# Side-chain changes in a minibinder against a chalcone isomerase family protein

The target was a chalcone isomerase family protein.

Target sequence: MRSALLALLLFLLLPLTARAEGTGELPAEIRDAGDWQLKGSARLRVYLFHVYDGALWAPDGEWGWEQPFVLDFKYARNLKGEDIAERGAKEMKELGHCDLLEDCWLDEQKQAFPDVSDGDRITGWYRPGESVRFYFNGEFRHEVDDPDFARPFFEIWLSEHTTAPAFRRRLLGK

Starting binder sequence: MFELNKEDKKLLKEARKEAKKNGLSMEDFVTVLIFENKDLSIEELIEKVKTMDTKELKKKYGKKVEEFLKFIE

Backbone model:
Amino acid sequence: MRSALLALLLFLLLPLTARAEGTGELPAEIRDAGDWQLKGSARLRVYLFHVYDGALWAPDGEWGWEQPFVLDFKYARNLKGEDIAERGAKEMKELGHCDLLEDCWLDEQKQAFPDVSDGDRITGWYRPGESVRFYFNGEFRHEVDDPDFARPFFEIWLSEHTTAPAFRRRLLGK
Amino acid sequence: MFELNKEDKKLLKEARKEAKKNGLSMEDFVTVLIFENKDLSIEELIEKVKTMDTKELKKKYGKKVEEFLKFIE
């Protein structure tokens, strides 16, 4: 009861706590670029339907528009990439962006978002003043090399005027 | 809209059951669901439907409610 049983119980507890804090699910390029800490995570539902789980990673766990951060989405259903991109452009327009841009970066977003199945991950890396890099299941997919895109895109979830304020609050650890 | 999966259909079946149990139509339930546009449980939505006058909401959201009801049929 003896040392072997005690060691088994400690082993079960230790792996659970260690895995809860790790960045092992983030793309390797992102992991190598900084000390990312989980700021918060949340489940997104639209009209009762679970769409994805989101996680916000930030340097030192402190979020702000003036520093890089990462949104990581694990999808809970099958979606067409084109529909994801069109929704993104629509949400940006509803937030007041893209008044002078007819397509609201739609073609860039179509390149960023593949068709997804339940369990697939899309990761977006906010690089302020520079770009957004997109990853699918840990592998680089597309970069929007336009600094004017970066904040308007992530405002979909992180603007104070987001259509998902509870999701935003949880992403921010509040 | 997206395709309804097994989890969605199970949730809808539960929502229909709870609405009926509380003497509420699915039209009223969906009206409040669309108006609130929040991540609320079925129980929380039922409680809100009981306390709200949906007549004005149906005028404003009626087309969207009809489309949603057809979608979840």
């Amino acid at each position: 009861m003896r040392s072997a049983l005690l060691a088994l119980l400690l082993f079960l507890l230790l792996p659970l706590t260690a895995r809860a804090e790790g960045t092992g699910e983030l793309p390797a390029e992102i992991r190598d670029a900084g000390d990312w800490q989980l700021k918060g995570s949340a489940r997104l539902r639209v009209y009762l339907f679970h769409v994805y789980d989101g996680a916000l990673w930030a340097p030192d766990g402190e979020w702000g528009w003036e520093q890089p951060f990462v949104l990581d989405f694990k999808y809970a259903r099958n979606l067409k990439g084109e529909d994801i991109a069109e929704r993104g452009a629509k949400e940006m327009k509803e937030l007041g962006h893209c008044d002078l841009l007819e397509d609201c970066w739609l073609d860039e977003q179509k390149q960023a978002f593949p068709d997804v199945s339940d369990g697939d991950r899309i990761t977006g890396w906010y690089r302020p003043g520079e770009s957004v890099r997109f990853y699918f299941n840990g592998e680089f997919r597309h970069e929007v090399d336009d600094p004017d895109f970066a904040r308007p895109f992530f405002e979909i979830w992180l603007s104070e005027h987001t259509t998902a304020p509870a999701f935003r609050r949880r992403l921010l650890g509040k | 809209m997206f395709e309804l999966n097994k989890e969605d259909k199970k949730l809808l079946k539960e929502a229909r059951k709870e609405a009926k149990k509380n003497g509420l139509s699915m039209e009223d339930f969906v009206t409040v669901l669309i108006f609130e546009n929040k991540d609320l449980s079925i129980e929380e939505l039922i409680e809100k439907v009981k306390t709200m006058d949906t007549k004005e909401l149906k005028k404003k959201y009626g087309k969207k409610v009809e489309e949603f009801l057809k979608f979840i049929e």

All structures and outcomes described here were computed predictions, not measurements.

## 1. D8→F and D39→E

Following D8→F and D39→E in the binder, the complex showed greatly impaired predicted binding. Binder D8 had formed a salt bridge with target R77, and D39 had paired with target R45 and R170. Phenylalanine removed a charge and glutamate lengthened an acidic side chain, but the variant could not be placed reliably, leaving the cause unresolved. The starting binder remained the working design.

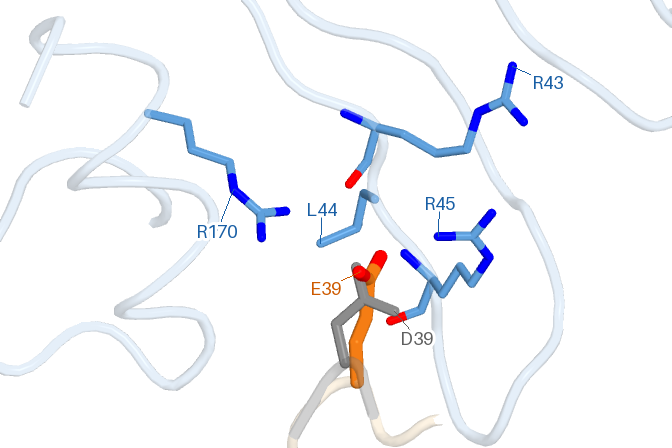
D39→E near target R45 and R170, with the variant overlaid on the earlier pose (old side chain gray, new orange, target residues blue). Only one of the repeated predictions is pictured each time, with dashes for its possible hydrogen bonds; the description keeps to bonds found in a majority of the models.

## 2. I42→K and F68→L

Scoring I42→K and F68→L suggested much poorer binding. In helix 3, lysine gave up the hydrophobic contact of I42 with target L48, plausibly because a charge suited that surface poorly. Binder L68 still lay against target Y47 and F49, but the pose shifted. Neither change was kept.

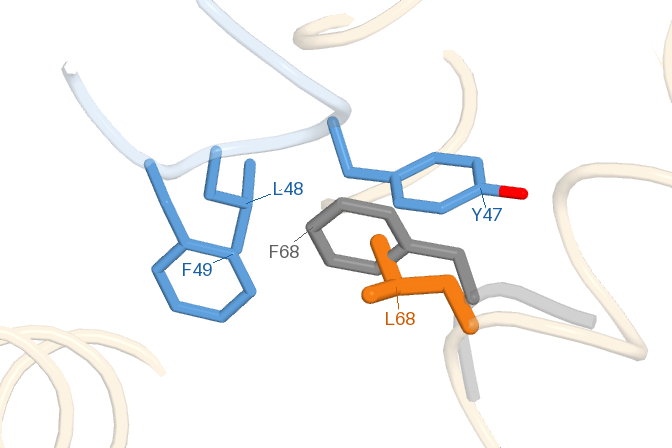
F68→L beside target Y47, L48 and F49, with the old binder overlaid on the new pose.

## 3. I34→T and F71→L

Once I34→T and F71→L were made, the predicted interaction was severely undermined. Binder I34 in helix 2 had rested on target Y47, whereas F71 only grazed target F49. The smaller, polar threonine may have covered the ring less well, although no dependable pose emerged. Both changes were dropped.

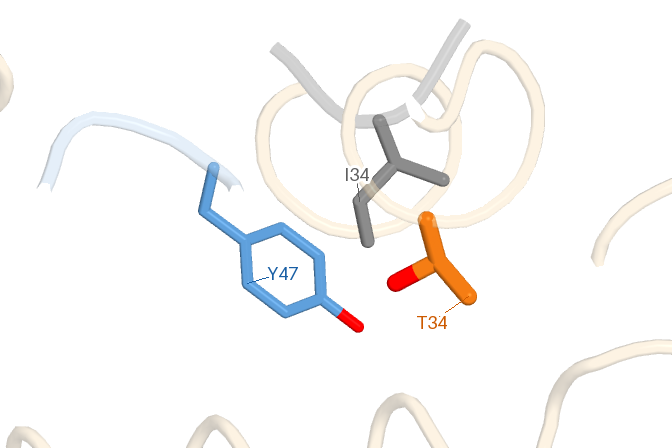
I34→T beside target Y47.

## 4. K38→E and F71→Y

The K38→E, F71→Y variant was predicted to gain affinity. Binder loop residue K38 had made no stable contact, while glutamate brushed target P165, A166 and R169, a charge reversal that probably suited the nearby arginine. Y71 remained peripheral. Binder F2 also gained contact with target V46 and V51, and N37 hydrogen-bonded to the backbone of target T163. This variant became the working design.

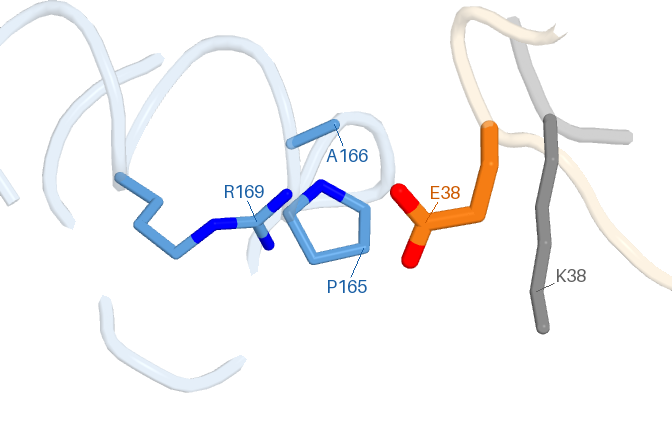
K38→E near target P165, A166 and R169.

## 5. D8→T and F68→V

D8→T and F68→V were evaluated together, and the result was a far looser predicted binder than the working design. Threonine could not reproduce the salt bridge to target R77, and valine offered less surface than the ring that had met target Y47 and F49. Either loss might have mattered, but the pose was too uncertain to tell. The pair was discarded.

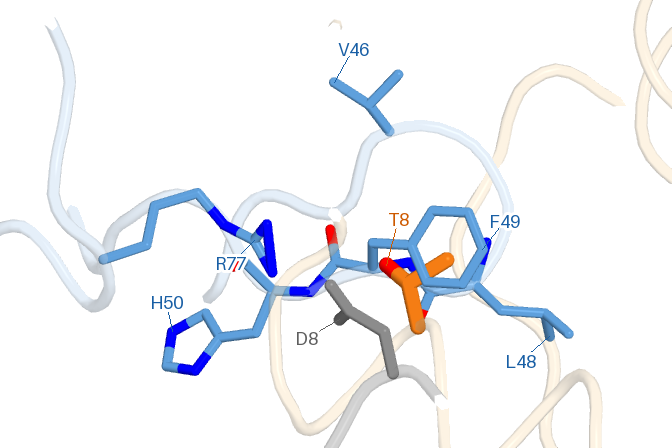
D8→T near target F49 and R77, with the variant overlaid on the earlier pose.

## 6. L11→I and K64→E

L11→I with K64→E gave a better predicted binder. In helix 1, L11 had only skimmed target L48, while isoleucine settled against both L48 and F49, suggesting a closer hydrophobic fit. Binder position 64 made no lasting contact either way, and the N37 hydrogen bond disappeared. Both changes entered the working design, their contributions unseparated.

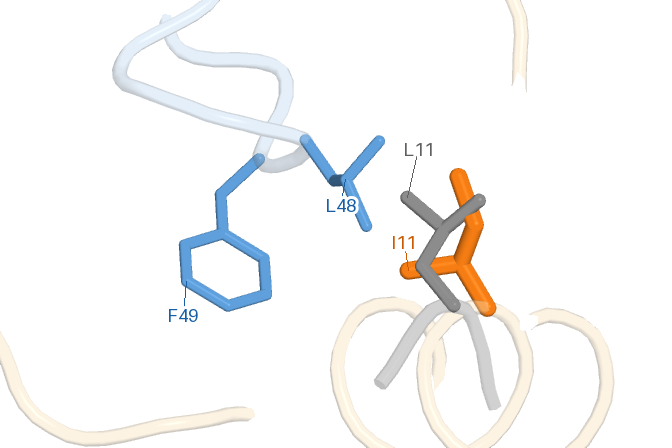
L11→I beside target L48 and F49.

## 7. M1→Q and F29→Y

Following M1→Q and F29→Y, modelled binding was sharply impaired. Binder Q1 lost the contact methionine had made with target Y47, and Y29 scarcely reached target L48, which phenylalanine had covered. Added polarity may have been unwelcome at these hydrophobic contacts. The working design was retained.

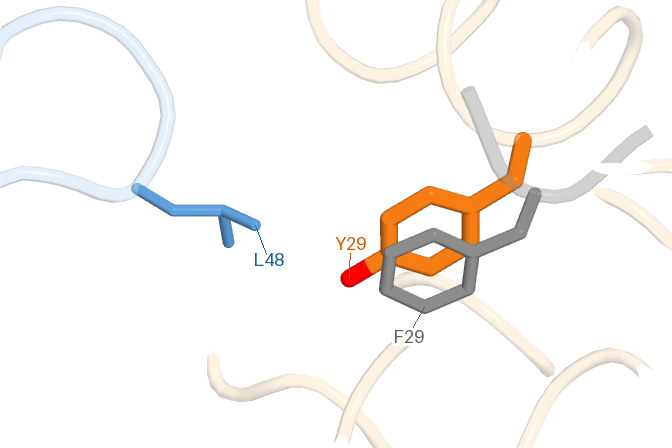
F29→Y beside target L48.

## 8. L33→F and I34→Q

Scoring L33→F and I34→Q suggested substantially poorer binding. Binder F33 kept leucine's contacts with target Y47 and L48 and added R45, while Q34 still met Y47. However, binder D39 lost its salt bridge to target R170, and F2 left target V51. Extra bulk or polarity in helix 2 may have disturbed the fit. Neither change was adopted.

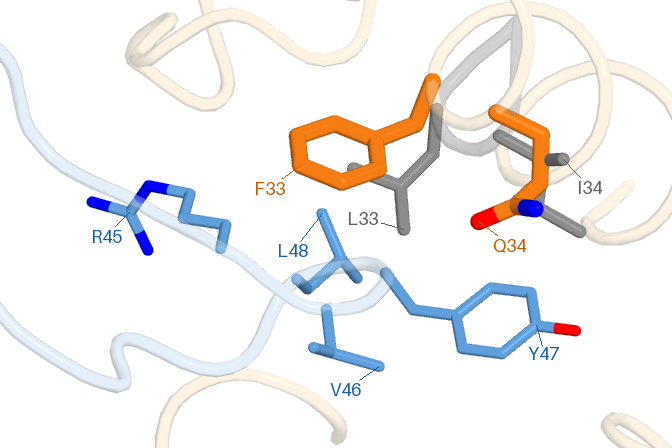
L33→F and I34→Q near target R45, Y47 and L48, with the old binder overlaid on the new pose.

## 9. F2→Y and F29→L

Once F2→Y and F29→L were made, the computed interaction was greatly weakened. Binder F2 had contacted target V46, F49, V51 and R77, but tyrosine met only R77 and L79, perhaps because its hydroxyl suited the nonpolar patch poorly. Binder L29 no longer held target L48, and a salt bridge from E38 to target R169 was lost. Both phenylalanines were kept.

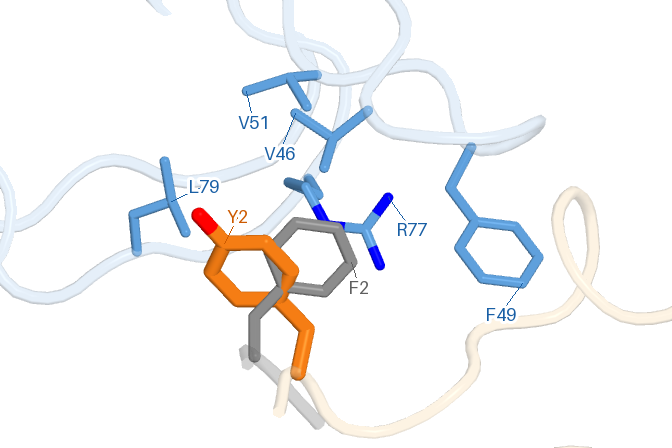
F2→Y among target V46, F49, V51, R77 and L79.

## 10. D8→N, L12→R, Y71→H and I72→V

The variant carrying D8→N, L12→R, Y71→H and I72→V was predicted to lose much affinity. Asparagine neutralized the partner of target R77, and arginine put a charge where binder L12 had leaned on target F49. These seemed likelier causes than the marginal positions 71 and 72, although no trustworthy pose was obtained. All were set aside.

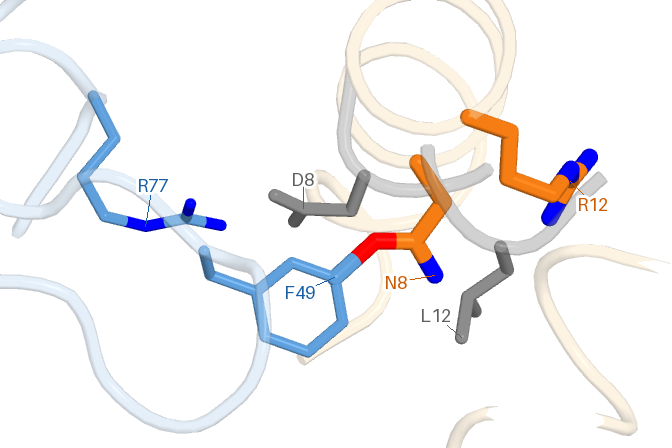
D8→N and L12→R near target F49 and R77.

## 11. N5→D, I11→V, F68→Y and I72→V

Evaluated together, N5→D, I11→V, F68→Y and I72→V yielded a much looser predicted binder. Binder D5 gained a salt bridge to target R77, Y68 hydrogen-bonded to the backbone of target Y47, and V72 moved against target F49. The shorter V11 lost F49, and F2 lost target V46. The new contacts apparently did not compensate, and the working design stood.

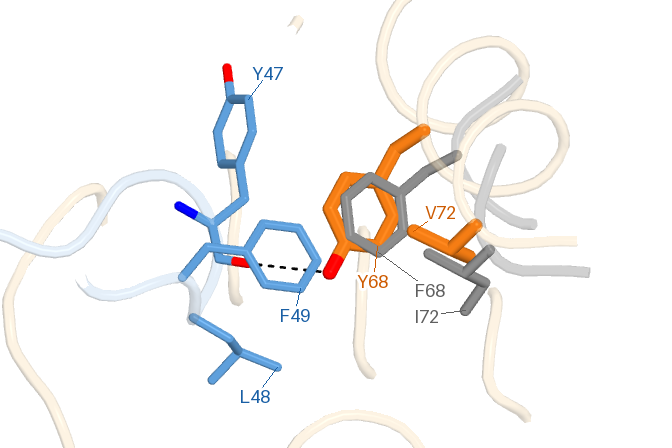
F68→Y and I72→V near target Y47, L48 and F49.

## 12. N5→K, L12→M, L33→F and F68→Y

N5→K, L12→M, L33→F and F68→Y produced a far worse predicted binder. Binder K5 paired with target D118 and hydrogen-bonded to the backbone of A76, M12 stayed on target F49, and Y68 again bonded to the backbone of target Y47. However, binder F33 lost target L48, F2 lost V46, and I11 lost F49. Hydrophobic packing again seemed to outweigh added polar bonds. None was carried forward.

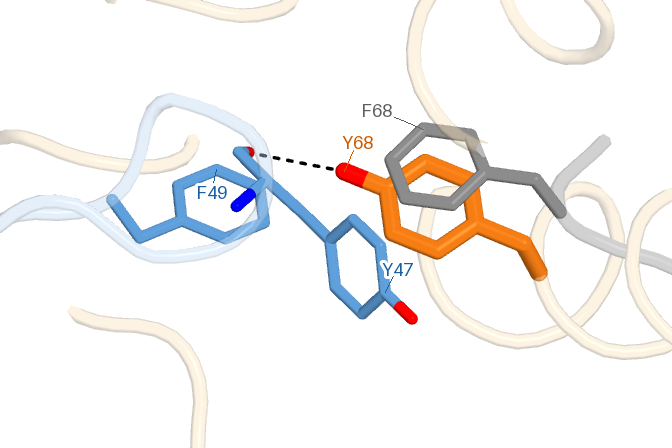
F68→Y beside target Y47 and F49.

## 13. I11→Y and L45→M

Following I11→Y and L45→M, predicted binding was impaired. Binder Y11 kept target L48 but lost F49, and M45 gave up leucine's faint contact with L48. Although binder E7 gained a hydrogen bond to target H50, L12 and F29 lost their hydrophobic contacts, possibly as the larger ring displaced its neighbours. The working design was unchanged.

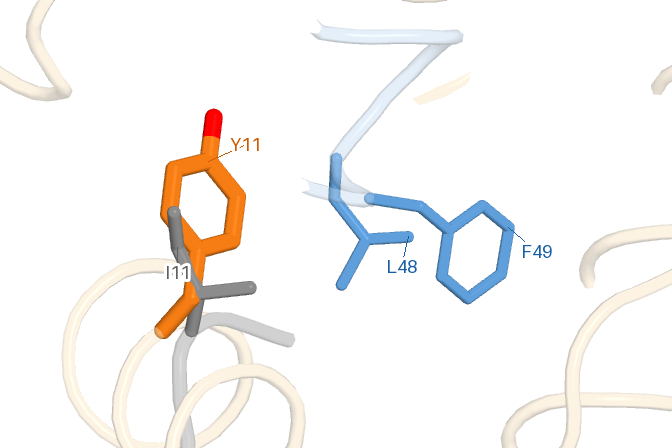
I11→Y beside target L48 and F49.

## 14. D8→S and D39→I

Scoring D8→S and D39→I suggested far poorer binding. The changes removed the binder carboxylates that had paired with target R77 and with R45 and R170, respectively. Lost charge complementarity was a plausible cause, though the variant had no well-defined pose. Both aspartates were retained.

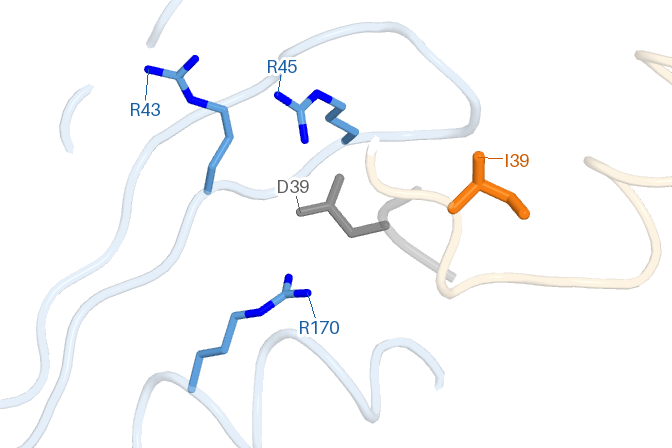
D39→I near target R45 and R170, with the variant overlaid on the earlier pose.

## 15. E14→K, A15→V, L24→I and V30→S

Once E14→K, A15→V, L24→I and V30→S were made, the predicted interaction was strengthened. Binder V15, like alanine, only grazed target L48, and the other changed positions made no persistent contact before or after. Binder I11 and F68 even lost target F49, so the contacts did not explain the gain. All four changes were carried forward.

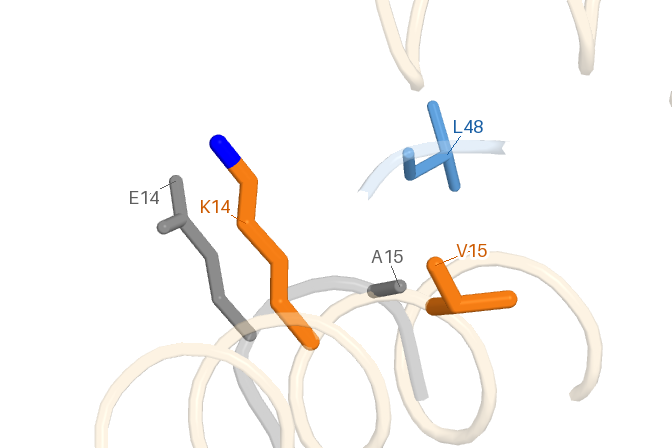
A15→V and E14→K, shown with target L48.

## Final design

The trial 15 variant was the best overall, with a confidently modelled interface and far better predicted binding than the start. It carried L11→I, E14→K, A15→V, L24→I, V30→S, K38→E, K64→E and F71→Y.

Final binder sequence: MFELNKEDKKILKKVRKEAKKNGISMEDFSTVLIFENEDLSIEELIEKVKTMDTKELKKKYGKEVEEFLKYIE

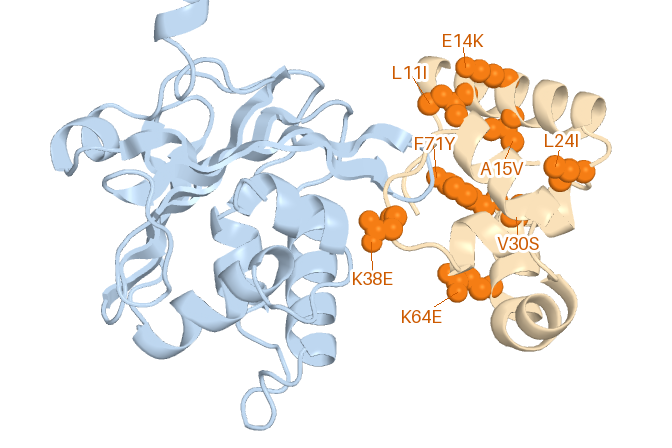
The final complex, with the target pale blue, the binder pale orange and side chains differing from the start as orange spheres.

## What the predictions favored

The predictions favored nonpolar cover for target Y47, L48 and F49. Binder M1, L33, I34 and F68 covered Y47; I11, F29, L33 and L45 covered L48; and F2, L4 and L12 covered F49, with F2 also reaching V46 and V51. Around this core, acidic residues matched target arginines: binder D8 with R77, E38 with R169, and D39 with R45 and R170.

Variants fared worse when they replaced D8 or D39, exchanged the phenylalanines at 2, 29 or 68, enlarged L33, or put polar side chains at 12, 34 or 42. Extra hydrogen bonds and salt bridges did not rescue designs that lost hydrophobic packing. Because every trial combined changes, these preferences remained inferences rather than isolated effects.